The target is a bacterial acylphosphatase.

Target sequence: MNVDAFEVRVRGRVHGVCFRASTRRAAPELGLVGWVRDEADGSVAMHVHGPPGALEQFQAWTHRGPPGARVDTVEVASVAVESRLETFEVRR

Starting minibinder: RRRRSYDELSPEERAEVRAELEELLAELRREIAEVRRTIPPSPELQQILDHYRHIAEDLARDEDPDVDDARFALRQIRALRAQ

Predicted starting complex, target first:
């Protein structure tokens, strides 16, 4: 099983528009584990890992975001797989 | 911005956040039900209502909910009735 991990950061009107809750639904539907967090600078940060095809679909989703969000930028970086992750969670 | 970090809240402030969330979610559920009763169904409407129903369920279970998400959801549903 080939598993990759990405950190994704989105900026725009992404706080207070149910972004974290929507990510918590979207990522597990694709079989991804990881976490999502609001950042103090107004961005939303995500760490996801799973199969490359699922990650590609997830990245496409982050460019749209949930209904009511405005995603202006998406930054993606490959990172080391975080082996302790077994679910997808909202972090503080 | 109005939101403080959850870690910065006292236990009493956290209880107030939970109480406000529960009131908002109760109102959101009532508004979703009213939309279902009064606006003709369509696939698009059903998708929007299901989206916010699921978000309400997630927020209710969340140990660290963002009340602004609940307020936003309520505004979105209310906008449907205003149309």
């Amino acid at each position: 099983m080939n598993v990759d991990a990405f950190e994704v950061r989105v900026r725009g009107r992404v706080h207070g528009v149910c972004f974290r809750a929507s990510t918590r639904r979207a990522a597990p539907e694709l079989g991804l584990v990881g976490w999502v967090r609001d950042e103090a600078d107004g961005s939303v940060a995500m760490h996801v890992h799973g199969p490359p095809g699922a990650l590609e679909q997830f990245q496409a989703w982050t460019h749209r975001g949930p209904p009511g969000a405005r995603v202006d930028t998406v930054e993606v970086a490959s990172v080391a797989v975080e082996s302790r992750l077994e679910t997808f969670e909202v972090r503080r | 911005r109005r939101r403080r970090s959850y870690d910065e809240l006292s236990p009493e402030e956290r209880a107030e956040v939970r109480a406000e969330l529960e009131e908002l979610l109760a109102e959101l559920r009532r508004e979703i039900a009213e939309v279902r009763r009064t606006i003709p169904p369509s696939p698009e409407l059903q998708q929007i209502l299901d989206h916010y129903r699921h978000i309400a369920e997630d927020l209710a279970r969340d140990e660290d909910p963002d009340v602004d998400d609940a307020r936003f959801a309520l505004r979105q549903i209310r906008a449907l009735r205003a149309q």

However plausible they look, the structures and binding effects described here are computed predictions, not measurements.

The first round takes the starting design as its template and makes p.Arg3Tyr and p.Asp66Glu in the binder's loops. Arg3 lies near the like-charged target Arg92, while Asp66 forms a salt bridge with target Arg20 and sits close to the acidic target Asp38. Predicted binding strength for the variant seems level with the template. Tyr3 grazes target Ala40 and Arg92, and the longer Glu66 bridges to both Arg20 and Arg92. These additions bring no evident gain, and neither edit is kept.

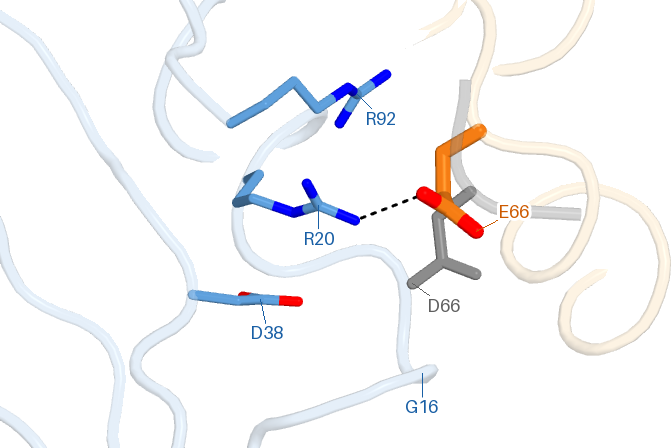
The p.Asp66Glu edit near target Arg20, Asp38 and Arg92, with the old side chain in gray, the new one in orange and target residues in blue. These views use one predicted model apiece and draw its polar contacts as dashes; the text follows the consensus of the predictions, so the two can differ.

The next round makes p.Phe72Ile in the binder's third helix, where the phenyl ring rests against target Gly16, Val17, Cys18 and Gly68. The expectation is that this edit weakens binding. The variant cannot be placed reliably on the target, and Phe72 stays. Glycines leave their backbone exposed, and a flat ring probably covers such a surface better than a branched aliphatic group.

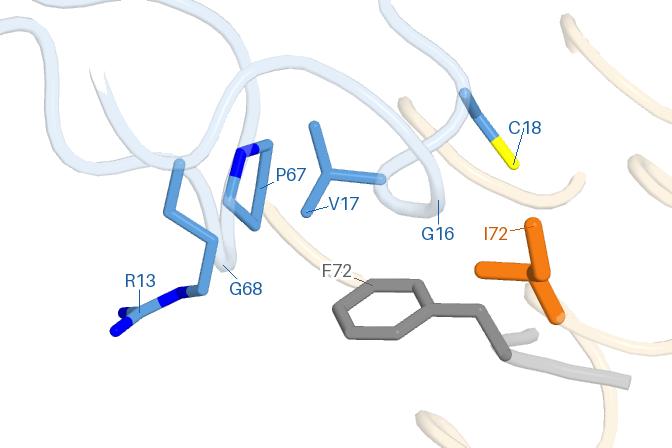
The p.Phe72Ile edit beside target Gly16, Val17, Cys18 and Gly68.

With p.Arg3His, the binder gives up the positive charge that faces target Arg92. Predicted binding stays put. His3 finds no lasting partner, although binder Tyr52 gains a hydrogen bond to the backbone of target Pro67. Any repulsion between the arginines apparently costs little, and the template is retained.

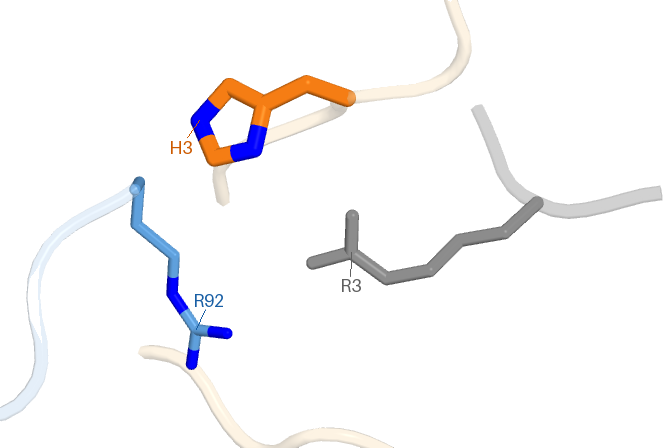
The p.Arg3His edit near target Arg92, with the old binder overlaid on the new pose.

The edit p.Pro11Asp replaces a first-helix residue that has no persistent contact with the target. Carrying it, the binder is unchanged in modelled binding. Asp11 is just as detached, and the bond from binder Tyr52 to target Pro67 appears again. An acid presumably needs a partner within reach to be useful, and this one is not adopted.

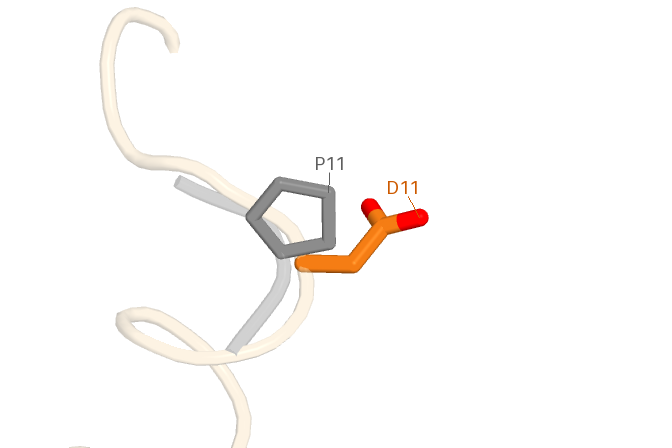
The p.Pro11Asp edit, with the old binder overlaid on the new pose and no target residue near enough to draw.

Binder Ser5, a loop residue that only brushes target Arg92, is changed by p.Ser5Asn. The edit seems not to matter for predicted binding. Asn5 loses even that light touch, which suggests that it contributed little. The template keeps its serine.

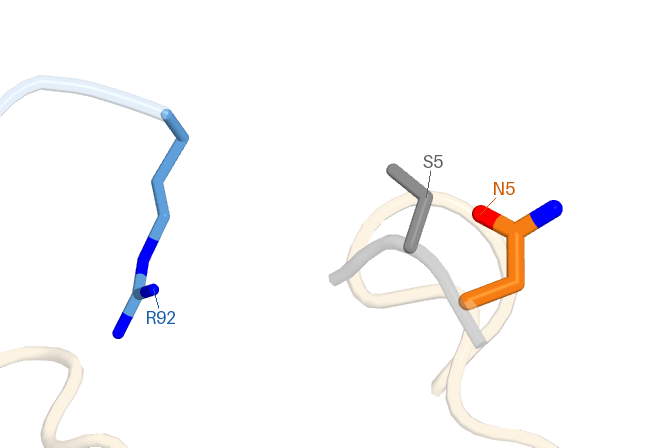
The p.Ser5Asn edit near target Arg92.

The following round pairs p.Arg1Gln with p.Phe72Leu. Binder Arg1 has no regular partner, whereas Phe72 covers target Gly16, Val17, Cys18 and Gly68. Computed binding strength for this variant seems lower than for the template. No dependable pose emerges, and both edits are dropped. Their effects cannot be separated, but the isoleucine result makes loss of the ring the likelier cause: hydrophobicity alone does not appear to suffice here.

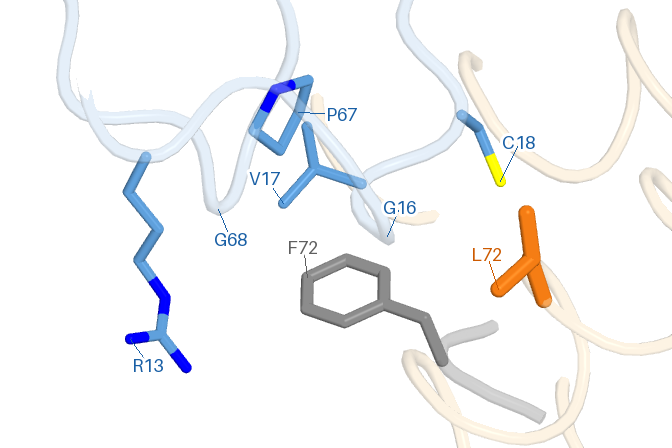
The p.Phe72Leu edit beside target Gly16, Val17, Cys18 and Gly68.

The edit p.Arg3Gln puts a neutral amide in place of the binder arginine near target Arg92. The expectation is that it leaves binding unchanged. Gln3 holds no contact for long and is not kept. As with histidine, removing the charge from this loop position seems to buy nothing.

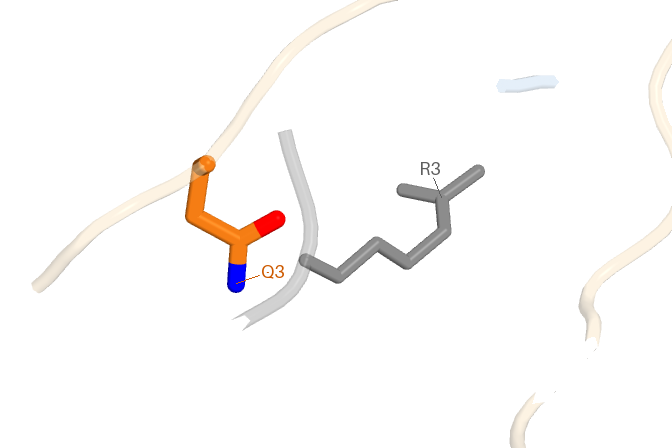
The p.Arg3Gln edit, with the old binder overlaid on the new pose and no target residue in drawing range.

Neighboring loop residues change in p.Asp64Glu and p.Pro65Ala. Binder Asp64 leans on target Arg92 and forms a salt bridge with it, while Pro65 is uninvolved. With this pair, modelled binding holds steady. Glu64 preserves both the packing and the bridge, and Ala65 stays clear of the target. The flexible arginine can probably accommodate either length of acid. The template is unaltered.

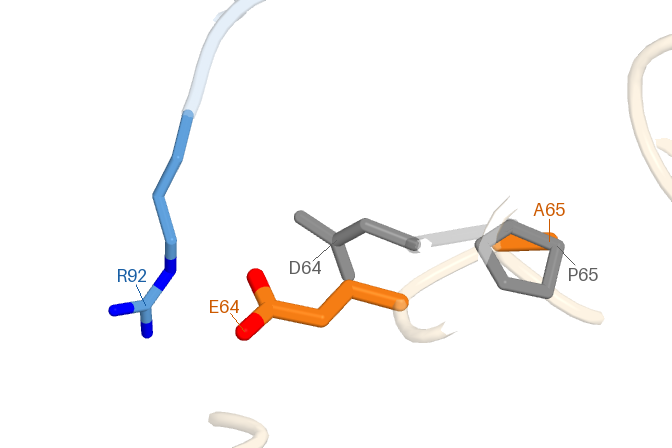
The p.Asp64Glu and p.Pro65Ala edits near target Arg92.

The edit p.Asp66Gln neutralizes the binder acid that pairs with target Arg20 and lies near target Asp38. Carrying it, the binder is predicted to bind as well as the template. Gln66 lies against Arg20 and hydrogen-bonds to it. Losing the salt bridge may be offset by relief from the repulsion with Asp38, so a neutral polar group can serve here, though it is not carried forward.

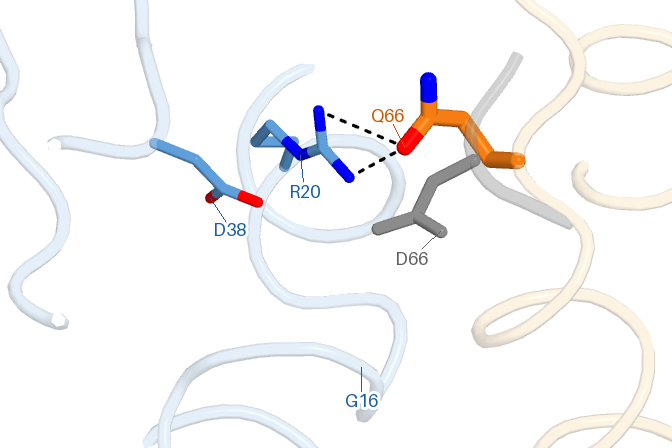
The p.Asp66Gln edit beside target Arg20 and Asp38.

Another round combines p.Asp7Tyr, at a loop position with no settled target contact, with p.Asp64Glu, at the binder's salt bridge to target Arg92. The combination seems to make no difference to computed binding. Tyr7 remains unengaged, Glu64 again holds Arg92, and binder Tyr52 bonds to the backbone of target Pro67. That bond has now appeared repeatedly without a gain, so it is probably incidental. Neither edit is retained.

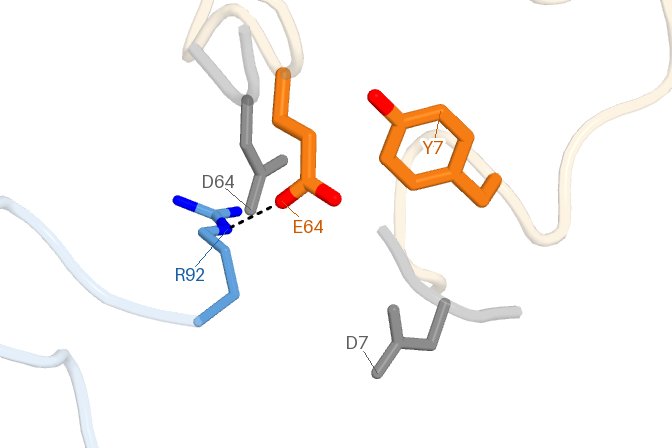
The p.Asp7Tyr and p.Asp64Glu edits, with target Arg92.

In the binder's second helix, p.His51Leu and p.His54Tyr are made together. His51 rests on target Ser22, and His54 lies against target Arg25 and hydrogen-bonds to it. Predicted binding strength for this variant seems higher than for the template, and it becomes the new template.

The pose shifts, bringing Leu51 onto target Cys18 and Ala21, and Tyr54 onto target Ala21 and Arg24. Binder Gln47 and Asp50 now meet Arg25, the latter through a salt bridge, while binder Ile55 leaves Ala21. Leucine and tyrosine plausibly cover this small nonpolar patch better than the more polar histidines, but neither edit can be credited alone.

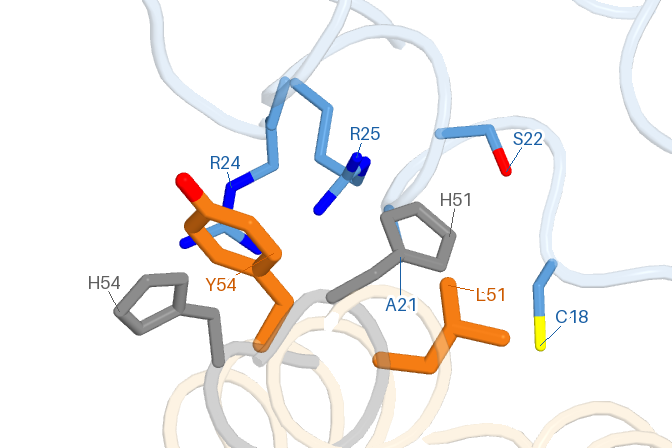
The p.His51Leu and p.His54Tyr edits against target Cys18, Ala21, Ser22, Arg24 and Arg25, with the old binder overlaid on the new pose.

The next round makes p.Asp50Tyr and p.Phe72Ser. Binder Asp50 supplies the salt bridge to target Arg25, and Phe72 now covers target Val17, Cys18 and Gly68. The expectation is that the pair weakens binding greatly. The binder adopts a different pose, with Tyr50 on target Pro67 and Ser72 touching target Gly16 and hydrogen-bonding to its backbone. These contacts apparently cannot replace the ring and the salt bridge, whose separate shares are unknown. Both edits are discarded.

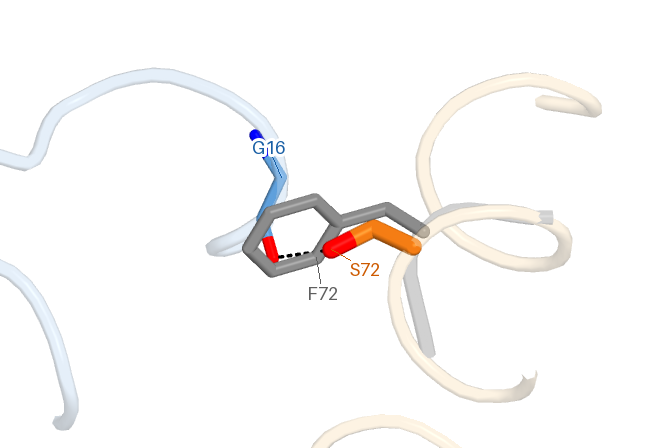
The p.Phe72Ser edit at target Gly16, with the old binder overlaid on the new pose.

The edits p.Glu63Phe and p.Phe72Trp alter a binder loop residue lying against target Arg92 and the ring over target Val17, Cys18 and Gly68. Predicted binding goes down sharply. The variant has no trustworthy placement and is set aside. Tryptophan may be too bulky for the site, but the loss of an acid beside Arg92 could also be responsible.

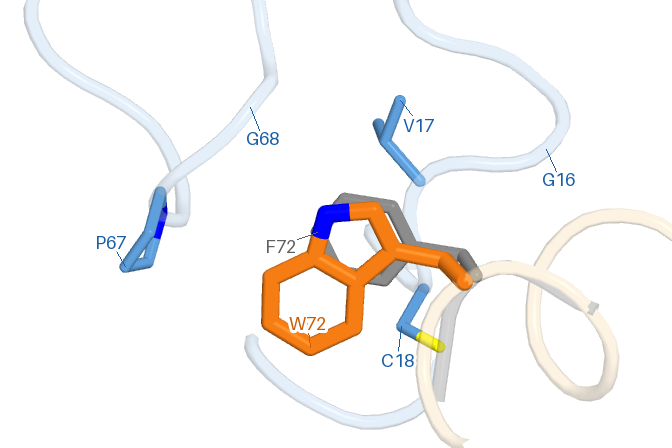
The p.Phe72Trp edit near target Val17, Cys18 and Gly68, with the variant overlaid on the template's pose.

The edit p.Arg2Met changes a binder loop residue that just skims target Ala40. Carrying it, the binder is unchanged in computed binding. Met2 makes no sustained contact, in keeping with an N-terminus that seems peripheral, and the template stands.

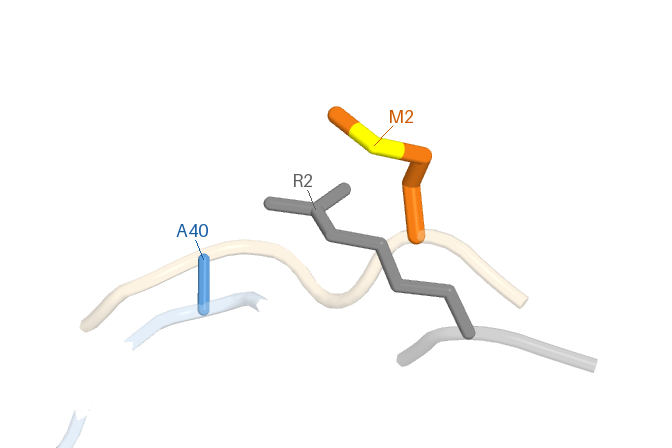
The p.Arg2Met edit near target Ala40.

The edit p.Asp62Glu lengthens a binder loop residue that engages target Arg92 through a backbone hydrogen bond. It seems to help predicted binding, and the variant becomes the template. Glu62 keeps the same bond, while binder Arg3 gains a salt bridge with target Asp38 and comes near the like-charged target Arg20. The loops may settle more favorably, but the edited residue's own contacts do not explain the gain.

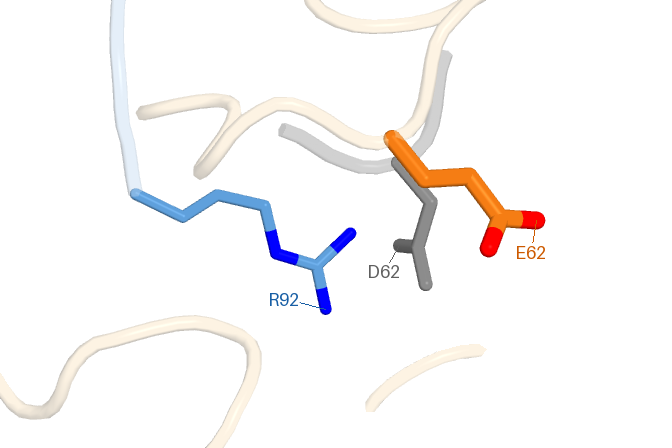
The p.Asp62Glu edit beside target Arg92.

In the second helix, p.Tyr54Ile replaces the binder ring that lies on target Ala21 and Arg24. Modelled binding strength for the variant seems lower than for the template. Ile54 touches the same residues, but binder Glu63 loses touch with target Arg92, and binder Asp69 loses its hydrogen bond to the backbone of target Val17. The broader tyrosine may seat the helix in a way that supports those distant contacts, and it is retained.

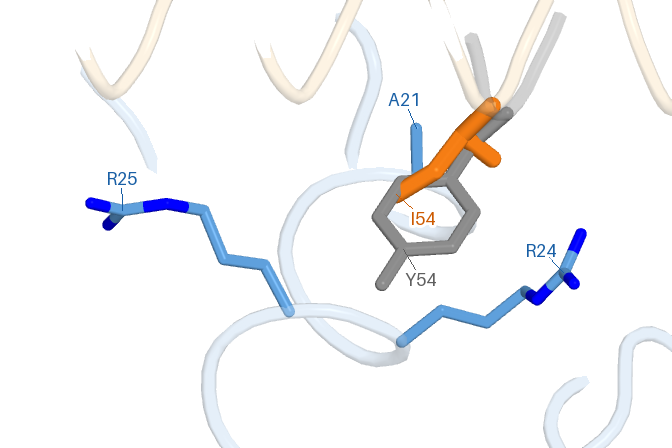
The p.Tyr54Ile edit beside target Ala21, Arg24 and Arg25.

The next pair is p.Arg3Lys and p.Asp64Leu. Binder Arg3 bridges to target Asp38 near target Arg20. Binder Asp64, now close to Asp38 too, holds Arg20 by a salt bridge and a backbone hydrogen bond. The expectation is that these edits weaken binding severely. No reliable pose is found, and neither is kept. Lysine preserves its position's charge, so a nonpolar leucine in this charged cluster is the stronger suspect, although it is not tested alone.

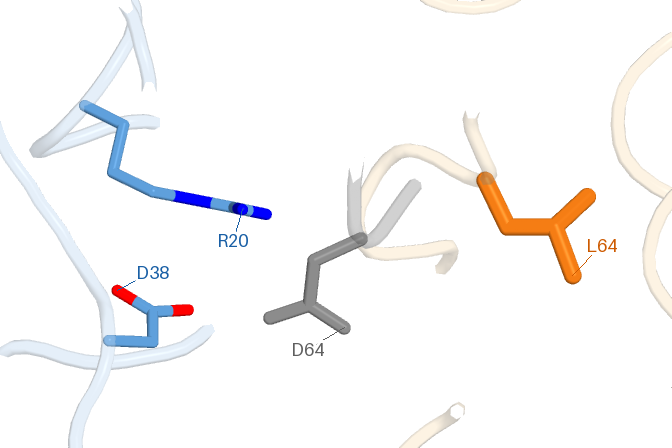
The p.Asp64Leu edit near target Arg20 and Asp38, with the variant overlaid on the template's pose.

The edit p.Phe72Tyr adds a hydroxyl to the binder ring that sits on target Val17, Cys18, Pro67 and Gly68. Predicted binding stays where it was. Tyr72 still covers Val17, Cys18 and Pro67, and it hydrogen-bonds to the Pro67 backbone. Binder Asp68 reaches target Gly16, while binder Glu62 and Glu63 let go of target Arg92. The six-membered aromatic ring appears to be what counts, and the template keeps phenylalanine.

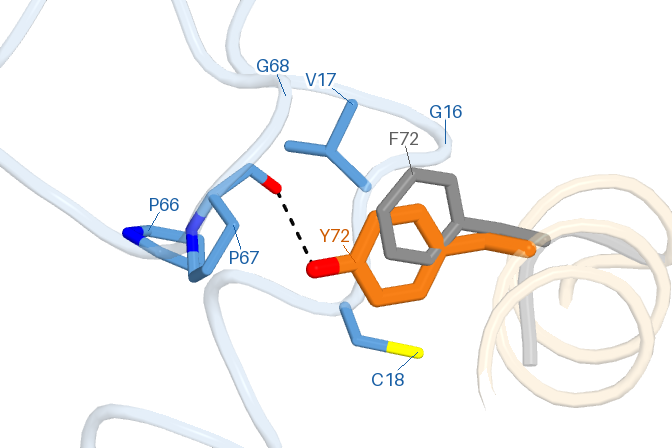
The p.Phe72Tyr edit beside target Val17, Cys18, Pro67 and Gly68.

The edit p.Arg61Gln removes a positive charge from the binder's second helix, close to target Arg24. Carrying it, the binder is improved in predicted binding, and the edit is kept. Gln61 has no stable contact of its own, but binder Leu51 now meets target Pro67, Ile55 meets target Cys18, and Asp58 meets target Ala21. Binder Arg3 loses its bridge to target Asp38, and binder Gln47 and Asp50 no longer rest on target Arg25. Relief of the repulsion with Arg24 probably lets the helix settle better.

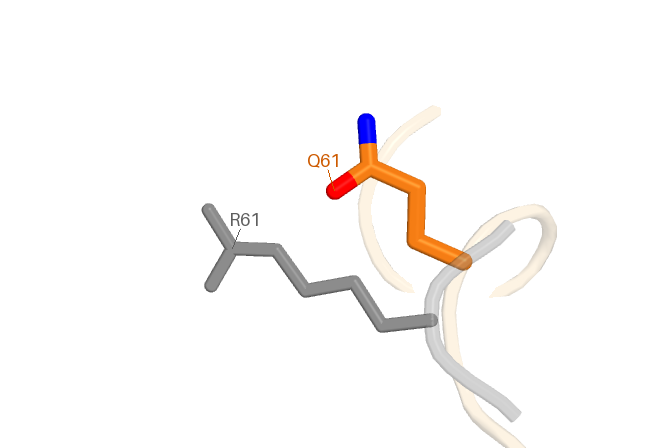
The p.Arg61Gln edit, with the old binder overlaid on the new pose and no target residue close enough to draw.

The best design overall carries p.His51Leu, p.His54Tyr, p.Arg61Gln and p.Asp62Glu. It is predicted to bind far better than the starting design, with a confidently modelled interface.

Final minibinder: RRRRSYDELSPEERAEVRAELEELLAELRREIAEVRRTIPPSPELQQILDLYRYIAEDLAQEEDPDVDDARFALRQIRALRAQ

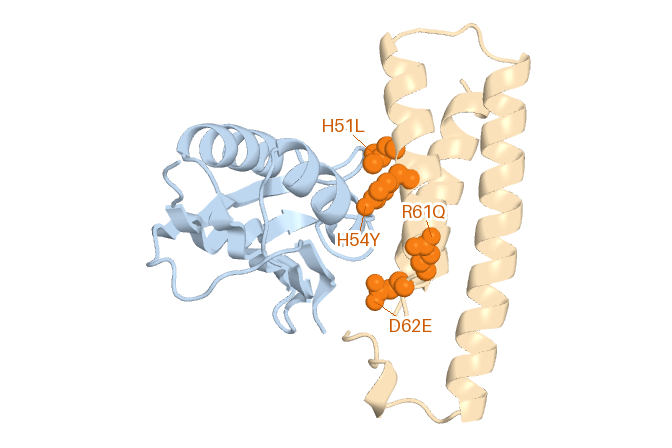
The final complex, with the target in pale blue, the binder in pale orange and the side chains that differ from the start as orange spheres.

Against this target, the predictions favor a nonpolar center bordered by acids. Binder position 72 calls for phenylalanine or tyrosine; in the final complex, Phe72 lies against target Arg13, Gly16, Val17 and Gly68. Beside it, binder Asp69 hydrogen-bonds to the backbone of Val17 and Cys18, though no edit tests its importance. On the second helix, Leu51 and Ile55 cover target Pro67, Cys18 and Ala21, and position 54, which ends up against target Arg25, does better with tyrosine than with isoleucine.

Around this center, the target's arginines meet the binder's acids: Arg24 pairs with Asp58 and Glu62, Arg20 with Asp66 and Asp69, and Arg92 with Glu63, with Asp64 alongside. Glutamate is preferred at position 62, either acid appears to serve at 64, and 66 tolerates glutamine. The predictions argue against a positive charge at binder position 61 and an aliphatic side chain at 72. Less certainly, since those edits come in pairs, they also disfavor serine or tryptophan at 72 and hydrophobic residues at 63 or 64. Edits near the binder's N-terminus offer no predicted gain.